Biochemist: The target is a plasmid stabilization protein from Methanomicrobiales, or possibly one domain of it: MTEFQIIYSNKAKRNLKKIPLPIAQEIIRAIHELKSNPWSHVQKLEGSEKAPFHSLQVGGYRAILSIQNNKLIVYVVEVGPRKTIYRKY

The starting minibinder is: MSLMEKLIKELKWSLKDENINDKEFKKQVEEVGKKYYGAKTKKEVEKALKELRKIFEKESKKYGEELMVAFEIMAEYFKKEAEKEEAKQ

Backbone model:
């Protein structure tokens, strides 16, 4: 089974520090599960046909991901409230 | 439950949840908890976190960078809790 490497951007790390601890832990756990199968739990962002962004929803929050299949990397771009993140992407 | 007891409990629970079966890693975390038992001030908690950070930095090479991200989020939370406790006294 191919395993992806998870990498967090500095922005995503700062985002997570502002989120209540129990929720931030849930988000980190959900992202960790993507190592074995990143495609089964993510949604392709609308209007991103040329930009490879996906989202992972955890409660009222979303993590924006750049999934680089050729490098086996899941890059966590940012994390934020569902409403705010959706508006950007 | 004291602030340090809460911190160590959360770290041990996180290690269990990450399916980490490293007795030496867990022992080192517990020894820091004993060393700083009763810590209440921000300065005391930061000293404990500094020692814990070294342990987690070493182990993250083995278990993945996401372990370090989880630690830093927990560390920020407990640093803030220590600030609140200090302000009450």
């Amino acid at each position: 089974m191919t395993e992806f490497q998870i990498i967090y951007s500095n922005k995503a790390k700062r985002n997570l520090k502002k989120i209540p601890l129990p929720i931030a832990q849930e988000i980190i756990r959900a992202i960790h599960e993507l190592k074995s199968n990143p495609w089964s739990h993510v949604q392709k962002l609308e209007g991103s046909e040329k930009a490879p962004f996906h989202s992972l929803q955890v409660g009222g929050y979303r993590a924006i991901l750049s999934i680089q299949n050729n490098k086996l990397i899941v890059y966590v771009v940012e994390v934020g409230p569902r409403k705010t993140i959706y508006r950007k992407y | 439950m004291s602030l340090m007891e809460k911190l160590i409990k959360e770290l041990k629970w996180s290690l269990k949840d990450e399916n980490i079966n490293d007795k030496e890693f867990k022992k080192q975390v517990e020894e820091v908890g004993k060393k700083y038992y009763g810590a209440k001030t921000k300065k005391e908690v930061e000293k404990a976190l500094k020692e814990l950070r070294k342990i987690f930095e070493k182990e993250s090479k083995k278990y993945g960078e996401e372990l370090m991200v989880a630690f830093e989020i927990m560390a920020e939370y407990f640093k803030k809790e220590a600030e609140k406790e200090e302000a009450k006294q």

Where does it sit on the target?

Structural biologist: Against a helical surface running from target K13 to K35, and a strand carrying I6, I7 and Y8. All structures and changes in binding here are computed, not measured.

Biochemist: The first design substitutes Y to I at position 77, in the binder's fourth helix, where tyrosine rests on target L21. Does it attach better?

Structural biologist: No, it is predicted to attach far less well. No reliable bound arrangement emerges, so perhaps isoleucine's shape fits poorly here. The start remains the parent sequence.

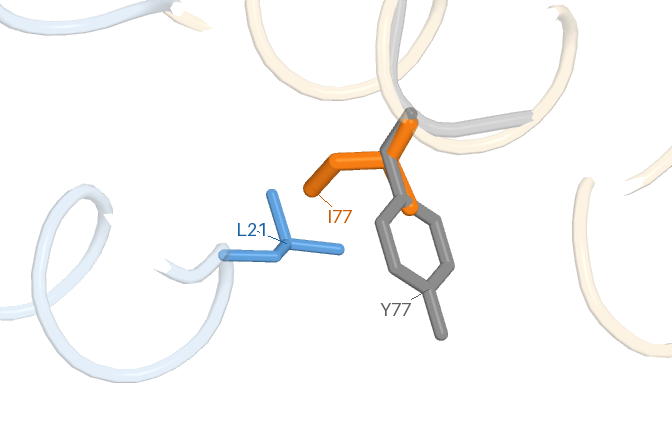
Y to I at position 77 is overlaid on the parent's pose, with the old side chain gray, the new one orange and target L21 blue. Here and below, any dashes link polar atoms that lie close in one sampled model; a bond that most other predictions lack is treated as absent in the text.

Biochemist: On the same helix, binder I73 lies against target L16 and I28. Does I to Y at position 73 bind worse?

Structural biologist: Yes, far worse in the prediction, with no convincing placement. A bulky ring probably cannot fit between those hydrophobic side chains.

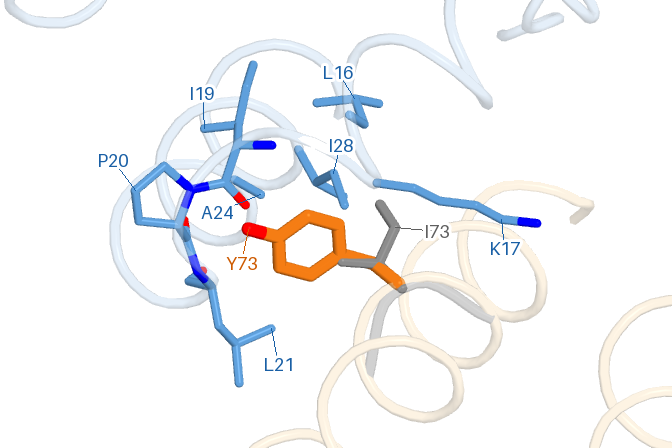
I to Y at position 73 is overlaid on the parent's pose near target L16, L21, A24 and I28.

Biochemist: Binder E65 grazes target I6, I7, Y8 and K13. Which way does binding move with E to K at position 65?

Structural biologist: Sharply downward, as modelled. The binder has no dependable pose, possibly because the new positive charge repels target K13.

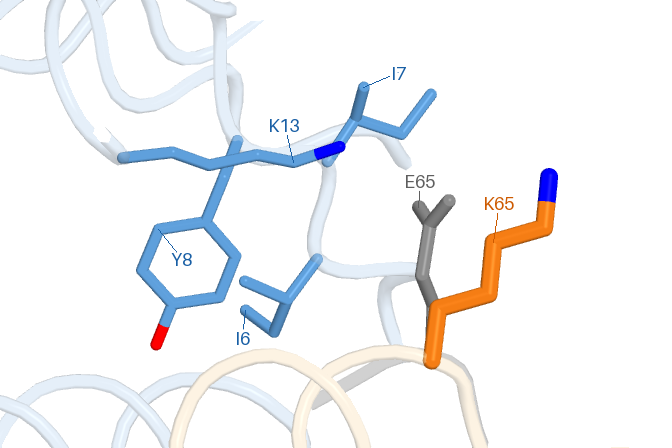
E to K at position 65 appears with target I6, I7, Y8 and K13.

Biochemist: Binder E57, in helix three, makes no lasting target contact. Is E to K at position 57 a help or a hindrance?

Structural biologist: Neither, by prediction. Lysine also stays clear of the target, which likely explains why this charge reversal is tolerated.

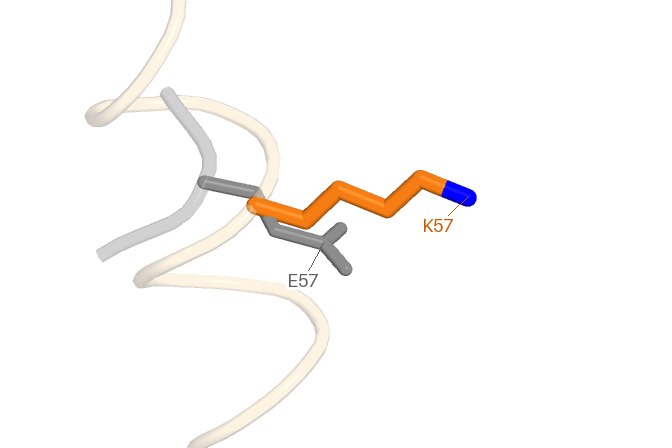
E to K at position 57 is shown, with no target residue nearby.

Biochemist: In helix one, binder E10 brushes target Q25. Is E to N at position 10 an upgrade?

Structural biologist: Yes, a predicted upgrade, and this becomes the parent sequence. Asparagine hydrogen-bonds to Q25, suggesting that the shorter, neutral amide is better placed to pair with it.

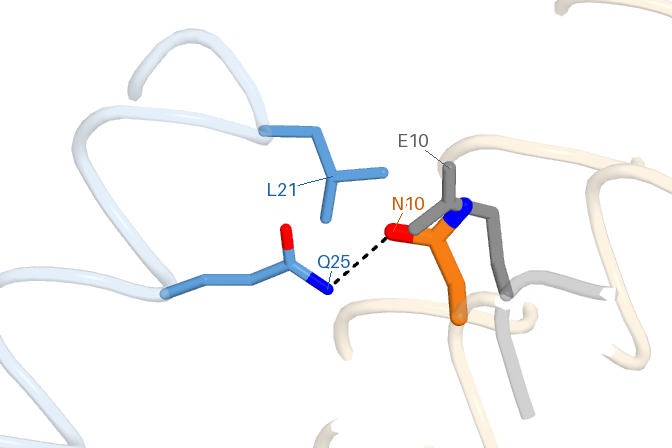
E to N at position 10 appears with target L21 and Q25.

Biochemist: Binder M74, in helix four, lightly touches target L21 and Q25. Does the design attach better with M to T at position 74?

Structural biologist: No, predicted binding is about as before, so methionine stays. Threonine makes the same light contacts. Binder Y63 gains a backbone hydrogen bond to target K35, and binder E66 meets target H32, without evident benefit.

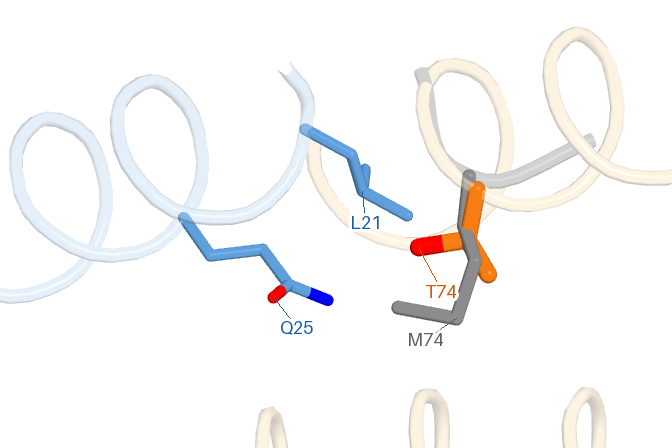
M to T at position 74 appears with target L21 and Q25.

Biochemist: Replacing that same methionine, does M to V at position 74 bind worse?

Structural biologist: No, it is computed to bind far better, and valine joins the parent sequence. It still only skims target L21 and Q25, so contacts don't explain the gain. A compact side chain without threonine's hydroxyl may seat the helix better.

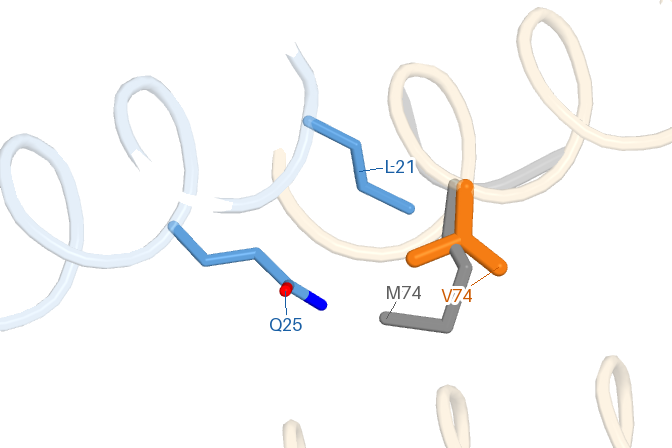
M to V at position 74 appears with target L21 and Q25.

Biochemist: Back to the binder tyrosine resting on target L21: where does binding go with Y to N at position 77?

Structural biologist: It stays flat in the prediction. Asparagine also lies against L21, so the ring seems dispensable, though the parent sequence keeps it.

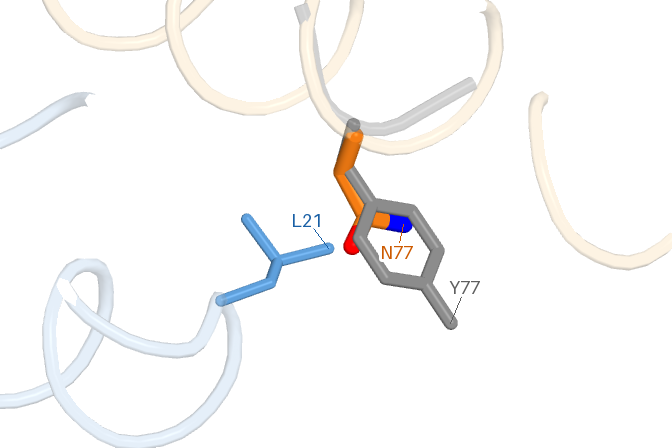
Y to N at position 77 appears with target L21.

Biochemist: What is your verdict on V to H at position 74, where valine just reaches target L21 and Q25?

Structural biologist: A large predicted hindrance. Histidine presses on both and hydrogen-bonds to Q25. Binder W13 and Y63 gain contacts, but D17 loses its salt bridge to target R29, and E18 its packing on target H32. The rigid, polar ring may push the binder out of position.

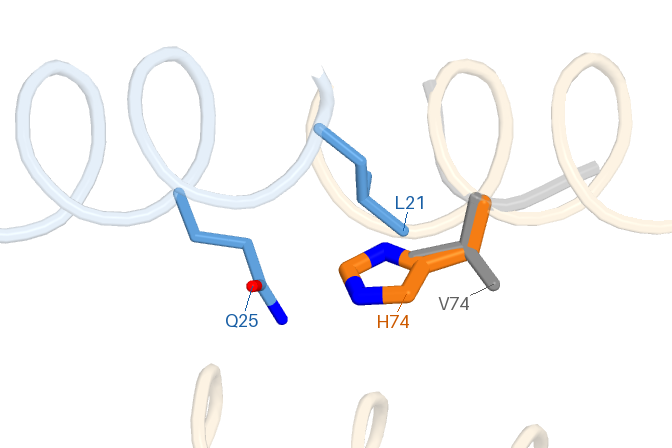
V to H at position 74 appears with target L21 and Q25.

Biochemist: Binder S14, in helix one, grazes target Q25. Does S to T at position 14 improve on the parent sequence?

Structural biologist: No, it is modelled as a sideways move and is not kept. Threonine touches Q25 just as lightly, so its extra methyl apparently adds little.

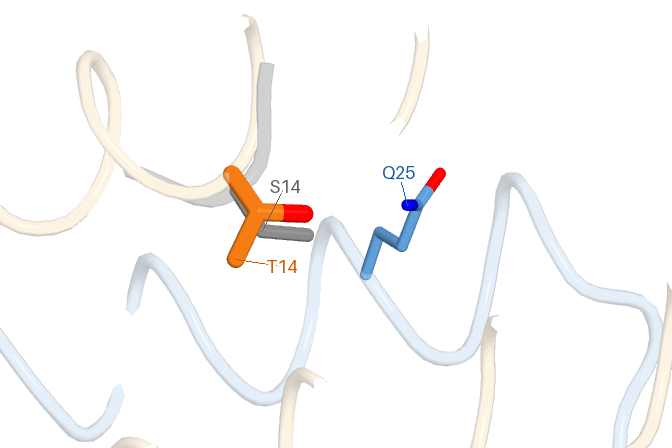
S to T at position 14 appears with target Q25.

Biochemist: Binder N10 hydrogen-bonds to target Q25. Is attachment better after N to F at position 10?

Structural biologist: No, it is expected to be weaker. Phenylalanine leans on target L21, with a backbone hydrogen bond to Q25. Binder D17 trades its salt bridge for a hydrogen bond to target H32, where binder E18 loses its packing. A small amide seems to suit this spot better.

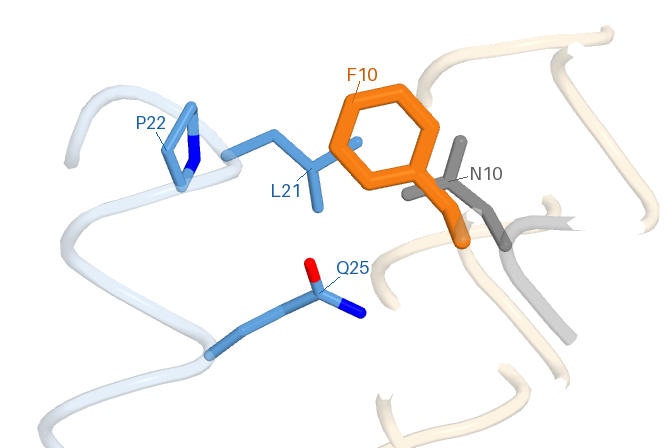
N to F at position 10 appears with target L21, P22 and Q25.

Biochemist: Binder V69, in helix four, nestles against target Y8 and K13. Will V to F at position 69 bind worse?

Structural biologist: Yes, far worse, by computation. No trustworthy pose results, probably because the ring overfills a space suited to valine.

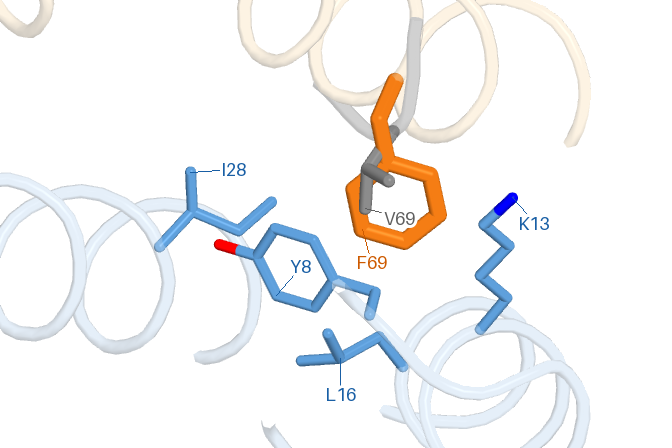
V to F at position 69 appears with target Y8, K13, L16 and I28.

Biochemist: Binder Q28, in helix two, has no consistent target contact. Which direction does binding take with Q to K at position 28?

Structural biologist: Predicted binding holds level, and glutamine stays. Lysine finds no steady partner either, and a new contact between binder E76 and target K17 makes no apparent difference.

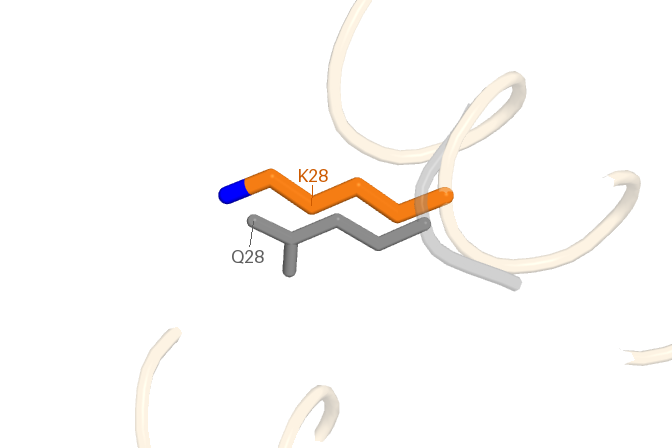
Q to K at position 28 is shown, with no target residue nearby.

Biochemist: Binder Y77 still rests on target L21. In the present parent sequence, does Y to I at position 77 help or hinder?

Structural biologist: It greatly hinders predicted binding. Isoleucine keeps the L21 contact, while binder N10 and E66 gain packing on target L21 and H32 respectively, so contacts don't account for the loss. Since asparagine is tolerated, branching next to the backbone may be the trouble here.

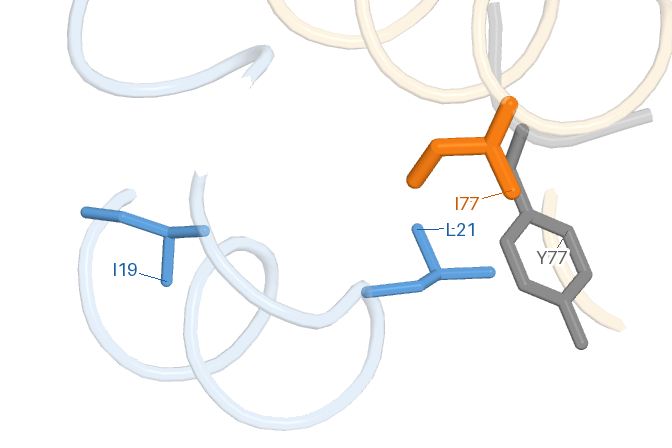
Y to I at position 77 appears with target I19 and L21.

Biochemist: Binder E66, in helix four, lies against target I6 and forms a salt bridge with K35. Is E to I at position 66 an upgrade?

Structural biologist: No, a predicted downgrade. Isoleucine meets target Y8 and I28 instead, and binder E65 and V69 gain contacts, but these probably fail to repay the lost charge pair.

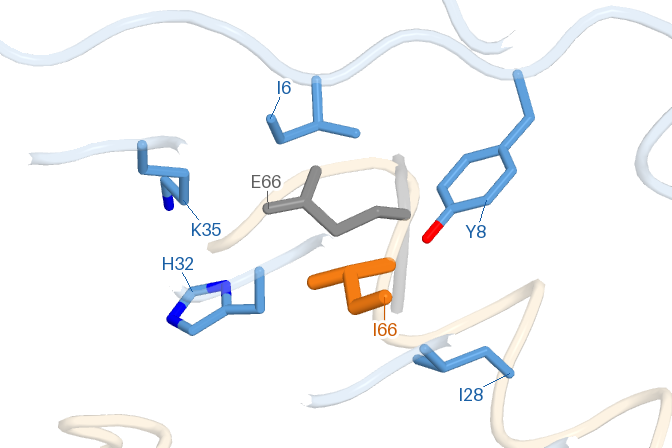
E to I at position 66 appears with target I6, Y8, I28, H32 and K35.

Biochemist: Binder E18, in helix one, holds target H32 through packing and a backbone hydrogen bond. Does the design attach better with E to L at position 18?

Structural biologist: Yes, it is predicted to attach better, and it becomes the parent sequence. Both contacts persist, and leucine may offer the ring a better nonpolar surface. Binder E65 also gains a hydrogen bond to the backbone of target Y8, while binder E66 and E76 settle against target H32 and K17 respectively.

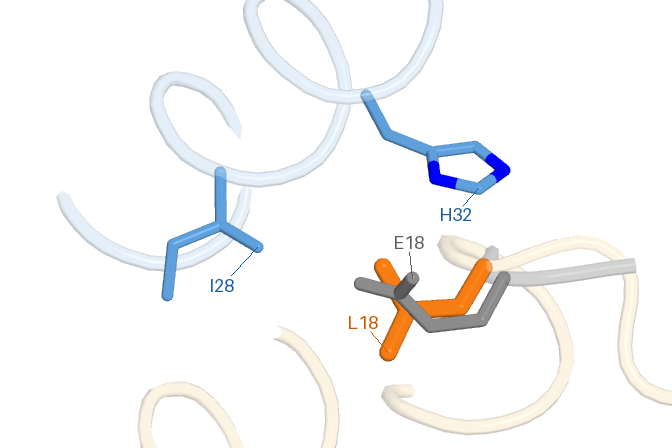
E to L at position 18 appears with target I28 and H32.

Biochemist: Next door, binder D17 lies against target R29 and forms a salt bridge with it. Does D to A at position 17 bind worse?

Structural biologist: No, about equally in the prediction, and aspartate stays. Alanine still touches R29. Binder N10 and W13 gain contacts with target Q25, while binder E65 and I73 lose their hold on target Y8's backbone and Q25 respectively. The salt bridge seems expendable.

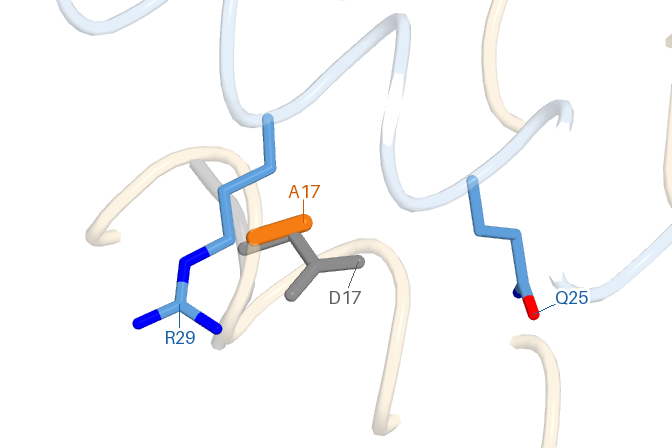
D to A at position 17 appears with target Q25 and R29.

Biochemist: Which design ranks best overall?

Structural biologist: The one combining E to N at position 10, E to L at position 18 and M to V at position 74. Its interface is confidently modelled, and its predicted binding is far better than the start's: MSLMEKLIKNLKWSLKDLNINDKEFKKQVEEVGKKYYGAKTKKEVEKALKELRKIFEKESKKYGEELMVAFEIVAEYFKKEAEKEEAKQ

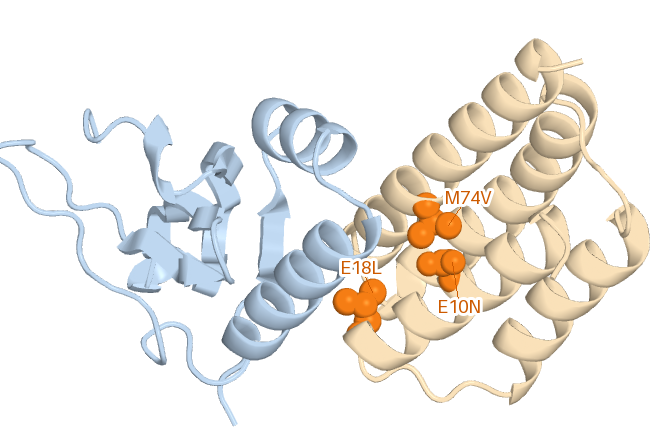
The final complex shows the target in pale blue and the binder in pale orange, with substituted side chains as orange spheres.

Biochemist: So what does this target want from a binder?

Structural biologist: The predictions favor modest nonpolar side chains along the binder's fourth helix: V69 against target Y8 and K13, A70 against I28, and I73 among L16, L21, A24 and I28. Binder position 74 does best with compact, nonpolar valine, while 77 accepts tyrosine or asparagine beside target L21. Glutamates at binder positions 65 and 66 pair with target K13 and K35.

On helix one, they favor a small amide at 10 and serine or threonine at 14, both near target Q25, and leucine at 18 against target H32. Binder position 17 can meet target R29 with aspartate or alanine. They disfavor rings at binder positions 10, 69, 73 and 74, lysine at 65, and isoleucine at 66 or 77, even where the substitution adds contacts.